Client: The target is a DUF4268 domain-containing protein from Chryseobacterium: MSYKFKKISYSAPNIEPLWQYGVEVSDKTISALEHIESWSWTSEEVQNMLDEINSITNKDFEYSVEVGHLLIVADKEETHLFNLLNREQKKADIIWSTEKFVQFLKDFKDFLQKNGR

The starting antibody Fv, with heavy chain (HC) and light chain (LC) each numbered sequentially, is: VH: DVQLQESGPSLVKPSQTLSLTCSVTGDSINIYAWSWIRKFPGNRLEYMGFVANRRRTGYNPSLKSRISITRDTSKNQYYLDLNSVTTEDTATYYCANGLLDYWGQGTLVTVSA VL: DIVLTQSPATLSVTPGNSVSLSCRASQSVGKRLHWYQQKSHESPRLLIKYATTRDSGIPSRFSGSGSGTDFTLSINSVETEDFGMYFCQQSVQKNLTFGGGTKLEIK

The predicted pose of the binder on its target:
């Protein structure tokens, strides 16, 4: 398995935790996927993404994670993930089939739901 | 390369709304997040918030009741509206991309009677 | 909010000497800590992203280290163009925060 979902807080013991939800990557060729980590994920937000990808017609699905660390661009066939911290690179850091990305989102949604999100 | 340029009034009276425009060239604003930051006298930087696609925004909690950040993709511009300003809102206002690696030149806004 | 405390507030250095600037976070930020330079009458310029990675075009005399709560920006062999303000910034929380800055000035 090239990645796994994680829930982590960077807060000190005396500070109320702000939980981040994302992935831990073991395959360096998809290391850009770690930039999906955010405090703001909910299963409802992921479901909205799934619904929009399912209804793609003539406009790409486009989604920016957090304040722009990861950009997701999908058409019916392919999903391109861009690490926006690597702005000199014009090529996607990850190219998946949209079917594979949809399965990733379904699994992420399940993870979020198991964690009360 | 991406370039950002702030524009708007340099003087605003207390209780009025401060309205600024950021014009972006070199890339479309459509798919990215875009930020406003201000620098107070004394060199303190404050992140104000962002706007992104799909009407997503995030605002500094201290400004949440007074701030609105909007965009117009047809003009490739995004905007800051800060309501009910006081002299404590005197600062240099910067627009920047979401990652804060491209910044405008900044515009000084003075709030004074 | 995550508070970033920078020290010293002012650092005087003779060009050619090396310096280190400190940033301490009130809680862990992992490696989501970034460094900016701002010279007089200029906009902030990103130097170091994710604690240790130089942004494109940044001279190799700048380096960053640390993780969690304690971070350092090092400038090896300071040049006259390096004088100005240096800020750290965290991107763990949606409400991004900056440190109070360190002024680097000629001795």
């Amino acid at each position: 398995m090239s990645y796994k979902f994680k829930k982590i807080s960077y807060s000190a013991p005396n500070i109320e935790p702000l939980w981040q939800y994302g992935v831990e990557v073991s395959d360096k060729t998809i290391s850009a996927l770690e930039h999906i980590e955010s405090w703001s994920w909910t299963s409802e937000e992921v479901q909205n993404m799934l619904d929009e990808i399912n209804s793609i017609t003539n406009k790409d699905f486009e989604y920016s994670v957090e304040v722009g660390h990861l950009l997701i661009v999908a058409d019916k066939e392919e999903t391109h993930l861009f690490n926006l911290l690597n702005r000199e690179q014009k090529k996607a850091d990850i190219i998946w089939s949209t079917e594979k990305f949809v399965q990733f989102l379904k699994d992420f949604k399940d993870f979020l739901q198991k964690n009360g999100r | 390369d991406v370039q950002l340029q702030e524009s708007g009034p340099s003087l605003v009276k207390p209780s009025q709304t401060l309205s600024l425009t950021c014009s972006v060239t070199g890339d479309s604003i459509n798919i990215y997040a875009w930020s406003w930051i201000r620098k107070f006298p004394g060199n303190r930087l404050e992140y104000m918030g962002f706007v992104a696609n799909r009407r997503r925004t995030g605002y500094n909690p201290s400004l949440k009741s007074r701030i609105s950040i909007t965009r117009d993709t047809s003009k490739n511009q995004y905007y800051l509206d800060l309501n009910s300003v006081t002299t404590e809102d005197t600062a240099t206002y910067y627009c920047a991309n979401g990652l804060l690696d491209y910044w405008g030149q900044g515009t000084l806004v003075t709030v004074s009677a | 909010d995550i508070v970033l405390t920078q020290s010293p507030a002012t650092l005087s250095v003779t060009p050619g000497n090396s310096v280190s600037l400190s940033c301490r976070a009130s809680q862990s930020v992992g490696k989501r800590l970034h460094w900016y330079q701002q010279k007089s009458h200029e906009s902030p310029r990103l130097l170091i992203k994710y604690a240790t990675t130089r942004d494109s075009g940044i001279p190799s005399r700048f380096s960053g280290s640390g993780s969690g709560t304690d971070f350092t920006l090092s400038i090896n062999s300071v040049e006259t163009e390096d004088f100005g303000m240096y800020f750290c910034q965290q991107s763990v929380q949606k409400n991004l925060t900056f440190g109070g800055g360190t002024k680097l000035e000629i001795k």

Consultant: Every structure here, and every gain, loss or unchanged outcome, is a computational estimate rather than a measurement.

Client: LC Ser56 in CDR-L2 hydrogen-bonds to target Glu88 and rests against it. What does S56Q do?

Consultant: Predicted binding is about the same. Glutamine still touches Glu88 without the hydrogen bond, suggesting that bond matters little. The starting design remains the current lead.

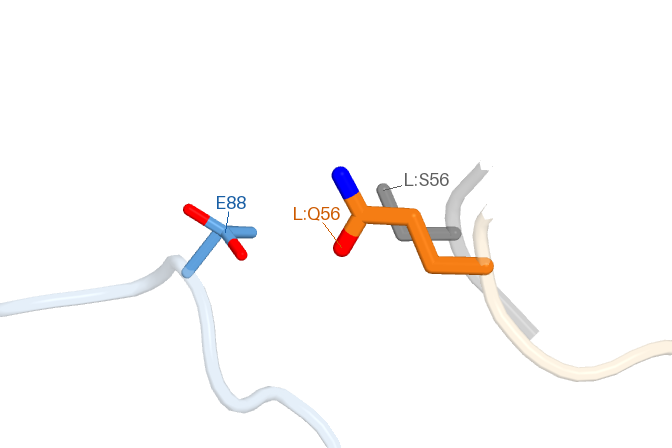
LC S56Q beside target Glu88, with the old side chain gray, the new one orange and target residues blue. Here and below, any dashes link polar atoms that lie close in one sampled model; a bond that most other predictions lack is treated as absent in the text.

Client: What about HC I31L, R54G and R55D with LC S91D? HC Ile31 contacts target Glu62 and Leu71, and HC Arg54 lies against Tyr63 and salt-bridges Glu52. HC Arg55 has no stable partner, while LC Ser91 grazes target His69.

Consultant: Expected affinity hardly moves, so none is kept. HC Gly54 loses the arginine's contacts, but HC Leu31 adds a backbone hydrogen bond to target Ser64, and LC Asp91 bonds to His69. Gains and losses may cancel.

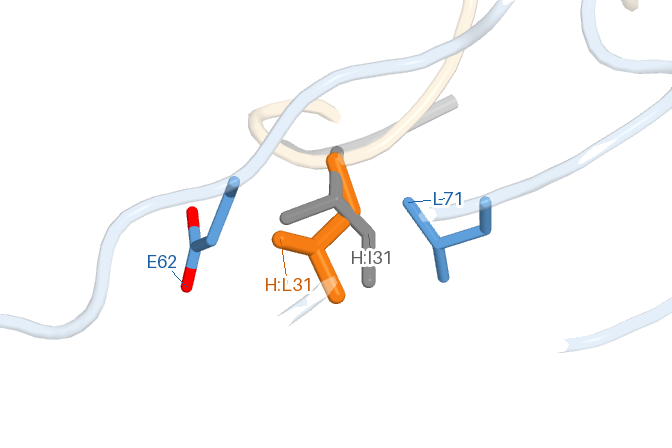
HC I31L with target Glu62 and Leu71.

Client: Take HC F50Y, N53Y and N97D with LC R32F. HC Phe50 touches target Val67, HC Asn53 hydrogen-bonds to the Glu62 backbone, and HC Asn97 makes no lasting contact. LC Arg32 salt-bridges target Glu37 and Glu66 and bonds to His69.

Consultant: This variant is a far poorer predicted binder and is dropped. It has no reliable placement on the target. Losing the polar contacts of HC Asn53 and LC Arg32 could contribute, but no replacement can be singled out.

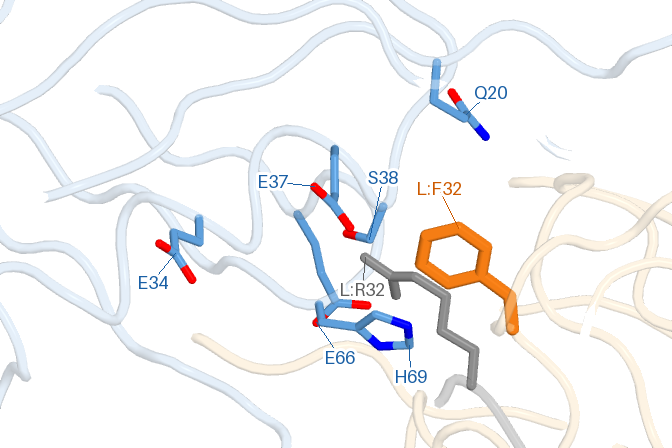
LC R32F with target Gln20, Glu34, Glu37, Ser38, Glu66 and His69.

Client: And HC D27F, I31L and N97D with LC K94R? HC Asp27 and Asn97 have no steady target contacts, HC Ile31 meets target Glu62 and Leu71, and LC Lys94 lies against Trp39.

Consultant: The combination is expected to reduce affinity, so the current lead stands. The binding arrangement is too uncertain to explain why. HC N97D appears in both weakened variants, but never alone.

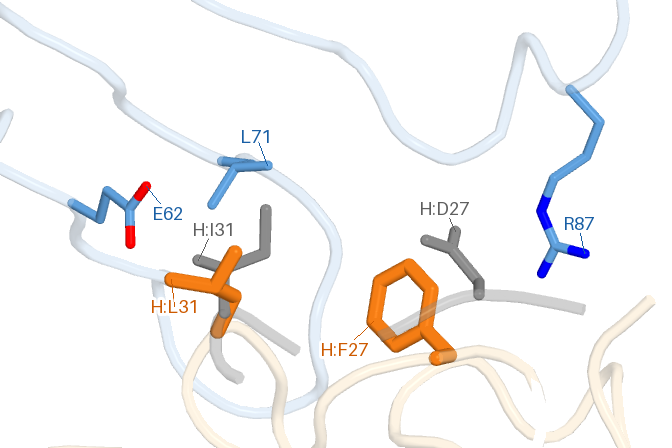
HC I31L and D27F with target Glu62, Leu71 and Arg87.

Client: What does LC R32K do, given the arginine's links from CDR-L1 to target Glu37, Glu66 and His69?

Consultant: The modelled interaction gets stronger, and this becomes the current lead. Lysine keeps the Glu37 salt bridge, gives up Glu66 and His69, and hydrogen-bonds to target Gln20. HC Tyr102 also gains a bond to target Arg87. The binder may settle more comfortably with this different set of partners.

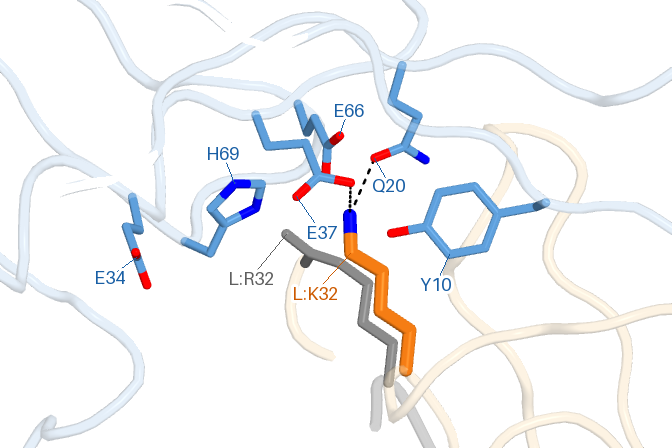
LC R32K with target Tyr10, Gln20, Glu34, Glu37, Glu66 and His69.

Client: Consider HC A33P, L99M and Y102F with LC K32H. HC Ala33 touches target Val67, HC Leu99 contacts Gly68, His69, Leu84 and Leu85, and HC Tyr102 bonds to Arg87. LC Lys32 holds target Gln20 and Glu37.

Consultant: Predicted binding is weaker, and we keep the current lead. HC Pro33 adds contact with target Ser64, while HC Met99 gains a backbone bond to Val67 but leaves Leu84. HC Phe102 lacks the hydroxyl for bonding to target Arg87, and LC His32 trades Gln20 and Glu37 for Tyr10. Those polar losses are plausible causes, though not isolated.

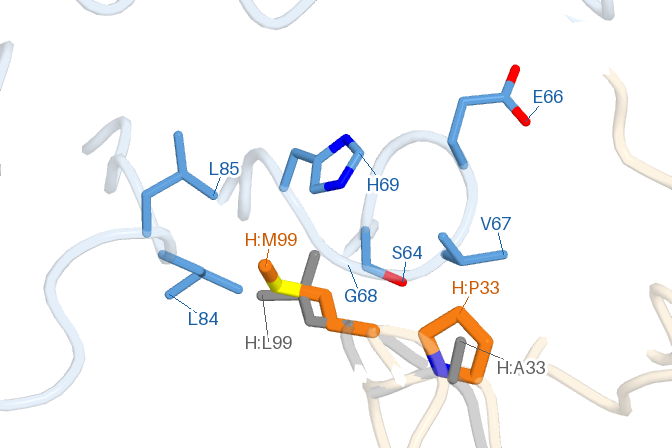
HC L99M and A33P with target Ser64, Glu66, Val67, Gly68, His69, Leu84 and Leu85.

Client: LC Ser28 touches target Tyr10 and makes a backbone-to-backbone hydrogen bond with Ser11. How does S28G fare?

Consultant: Expected affinity is essentially unchanged, as is the current lead. Glycine loses Tyr10 but keeps the backbone bond, so the side chain seems dispensable.

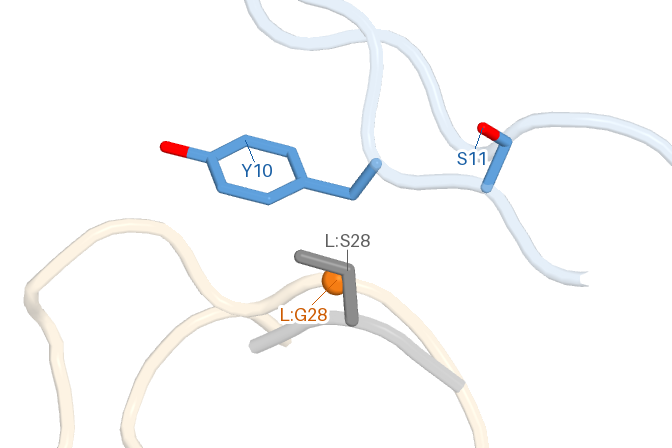
LC S28G with target Tyr10 and Ser11.

Client: What of HC N30W, Y32W, R54K and R56S? HC Asn30 brushes target Glu62 and HC Tyr32 contacts Leu84. HC Arg54 engages target Glu52, Phe61 and the Glu62 backbone, while HC Arg56 lies on Tyr63 and bonds to Ser64.

Consultant: The modelled interaction gets much weaker, with no dependable binding arrangement, and the variant is discarded. The tryptophans may crowd the interface, or replacing both arginines may remove too many polar contacts.

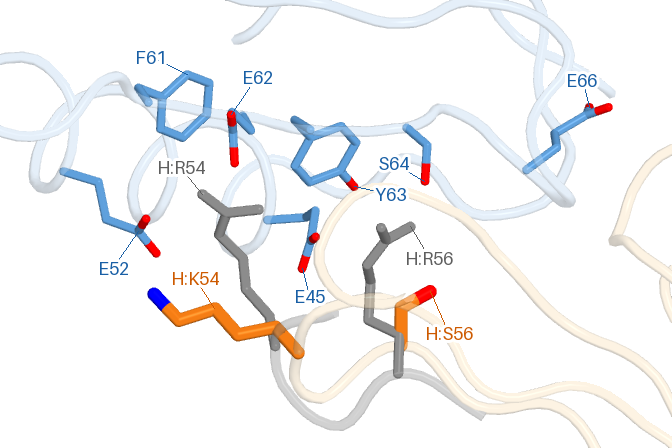
HC R54K and R56S, overlaid on the earlier design's pose, with target Glu45, Glu52, Phe61, Glu62, Tyr63, Ser64 and Glu66.

Client: HC Asn53 in CDR-H2 hydrogen-bonds to the target's Glu62 backbone. What happens with N53I alone?

Consultant: It is expected to reduce affinity sharply, so asparagine stays. No trustworthy placement emerges. Isoleucine's branched hydrocarbon side chain cannot hydrogen-bond, and a compact polar group probably suits this stretch of backbone. That also fits the earlier variant carrying bulky tyrosine here.

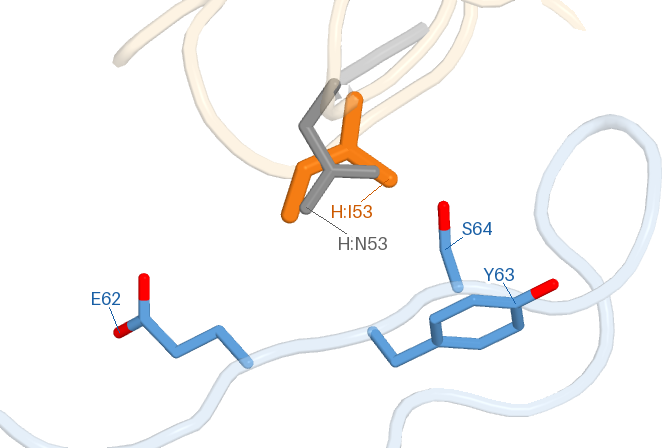
HC N53I with target Glu62, Tyr63 and Ser64.

Client: And HC F50Y by itself, where phenylalanine rests on target Val67?

Consultant: Predicted binding holds level, and the replacement is not retained. Tyrosine keeps the Val67 contact, and its hydroxyl finds no target partner. This replacement alone is therefore unlikely to explain the earlier large drop.

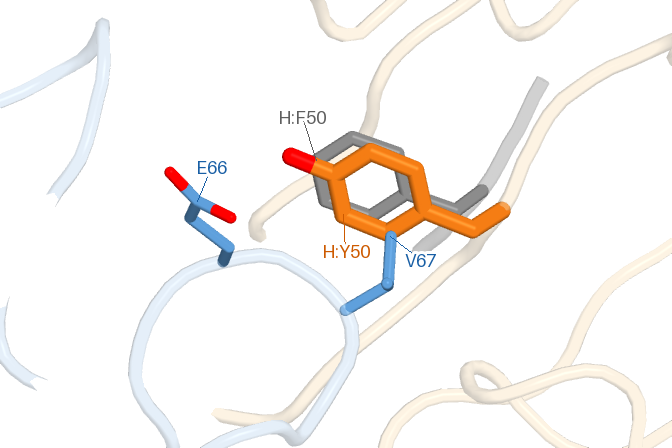
HC F50Y with target Glu66 and Val67.

Client: LC Tyr50 in CDR-L2 leans on target Leu85. What does Y50F do?

Consultant: The modelled interaction is comparable, leaving the current lead in place. Phenylalanine contacts Leu85 and also target His69, so the hydroxyl appears unnecessary.

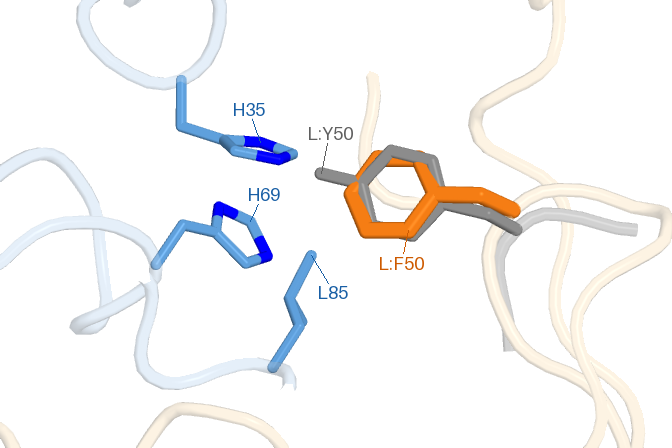
LC Y50F with target His35, His69 and Leu85.

Client: How about HC L99A and D101L with LC S28G and Q93L? In CDR-H3, Leu99 contacts target Gly68, His69, Leu84 and Leu85, and Asp101 salt-bridges target Arg87. LC Ser28 meets target Tyr10 and Ser11, and LC Gln93 touches Leu18.

Consultant: Together they are expected to enhance affinity, and all four enter the current lead. HC Ala99 retains target Leu84 and Leu85, while HC Leu101 sits against Leu85 and Arg87. LC Gly28 and Leu93 only skim the target, but LC Lys49 and Tyr50 gain hydrogen bonds to target Asn86 and His35, respectively. Rearranged nonpolar contact around Leu85 may help, though the credit belongs to the group.

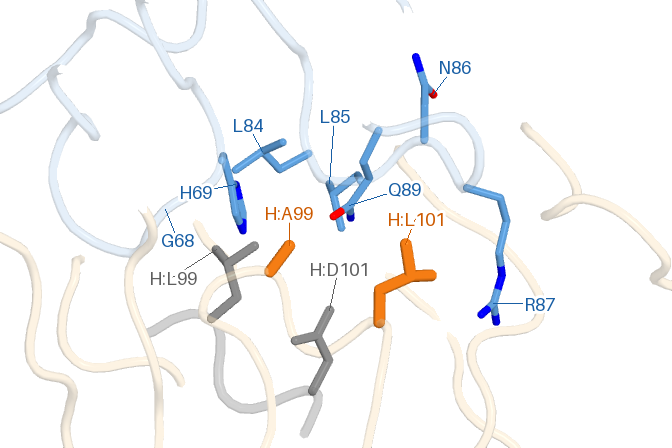
HC L99A and D101L with target Gly68, His69, Leu84, Leu85, Asn86, Arg87 and Gln89.

Client: With HC Leu101 against target Leu85 and Arg87, what does L101E do?

Consultant: It makes a poorer predicted binder, so leucine stays. Glutamate hardly reaches either residue and forms no salt bridge, and HC Ala99 loses target Leu85. Despite the nearby arginine, this site seems to prefer nonpolar contact to negative charge, consistent with the earlier replacement of aspartate.

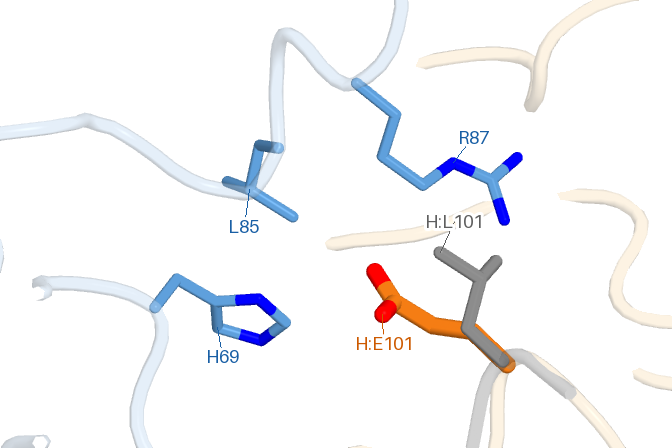
HC L101E, with the old binder overlaid on the new pose, beside target His69, Leu85 and Arg87.

Client: LC Tyr50 now hydrogen-bonds to target His35 and touches both it and Leu85. What about Y50I?

Consultant: Predicted binding is stronger, making this the current lead. Isoleucine keeps only Leu85, so the contacts do not readily explain the gain. Since phenylalanine changed little in an earlier design, a smaller nonpolar side chain may fit better than a ring.

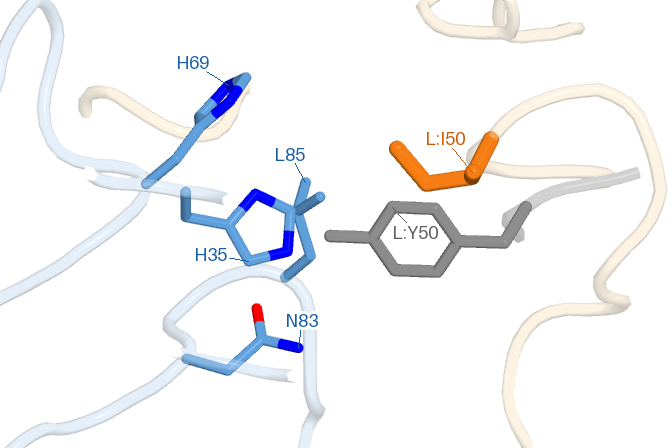
LC Y50I with target His35, His69, Asn83 and Leu85.

Client: LC Lys32 salt-bridges target Glu37. How does K32W fare?

Consultant: The modelled interaction gets stronger, and tryptophan is kept. It lies along the target helix at Glu34, His35, Glu37 and Ser38, and hydrogen-bonds to Glu37. HC Ala33 also gains a backbone bond to target Glu66. A broad ring with a hydrogen-bond donor probably suits this helix. Phenylalanine lacks that donor and histidine is smaller, though both came with other replacements.

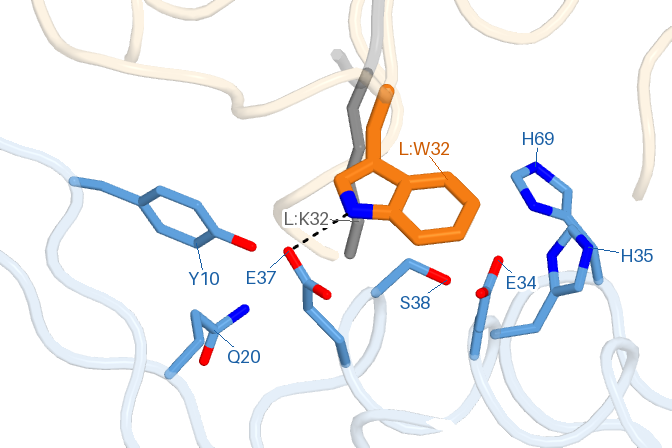
LC K32W with target Tyr10, Gln20, Glu34, His35, Glu37, Ser38 and His69.

Client: Which design is best overall?

Consultant: This last variant, a far better predicted binder than the start, with a confidently modelled interface. It carries HC L99A and D101L with LC S28G, K32W, Y50I and Q93L: VH: DVQLQESGPSLVKPSQTLSLTCSVTGDSINIYAWSWIRKFPGNRLEYMGFVANRRRTGYNPSLKSRISITRDTSKNQYYLDLNSVTTEDTATYYCANGALLYWGQGTLVTVSA VL: DIVLTQSPATLSVTPGNSVSLSCRASQGVGKWLHWYQQKSHESPRLLIKIATTRDSGIPSRFSGSGSGTDFTLSINSVETEDFGMYFCQQSVLKNLTFGGGTKLEIK

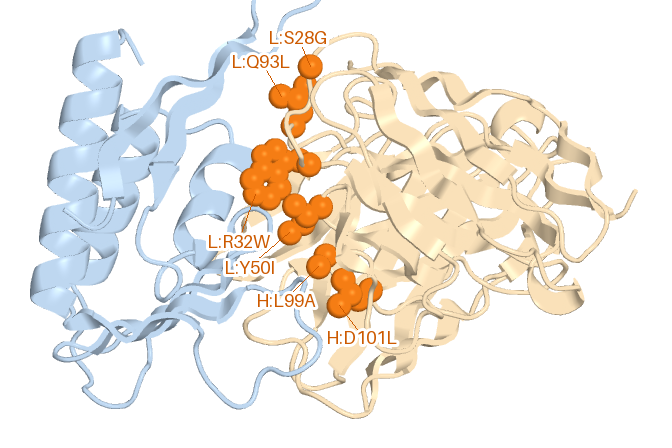
The final complex, with the target pale blue, the binder pale orange and side chains differing from the start as orange spheres.

Client: What does this target want from a binder?

Consultant: The predictions favor tryptophan at LC 32 against the target's Glu34 to Ser38 helix, and nonpolar side chains around target Leu84 and Leu85, especially LC Ile50 and HC Leu101, accompanied by HC Ala99. They also favor a compact hydrogen-bonding residue at HC 53, where asparagine finally pairs with target Ser64.

Salt bridges support the modelled interface: HC Arg54 with target Glu52, and LC Lys31, Asp55 and Lys94 with target Glu34, Arg87 and Glu45, respectively. Their individual value is unestablished. LC 28 and 56 appear tolerant, as does HC 50 between phenylalanine and tyrosine.

The predictions argue against isoleucine at HC 53, glutamate at HC 101, and adding bulk to CDR-H1 while replacing the arginines at HC 54 and 56.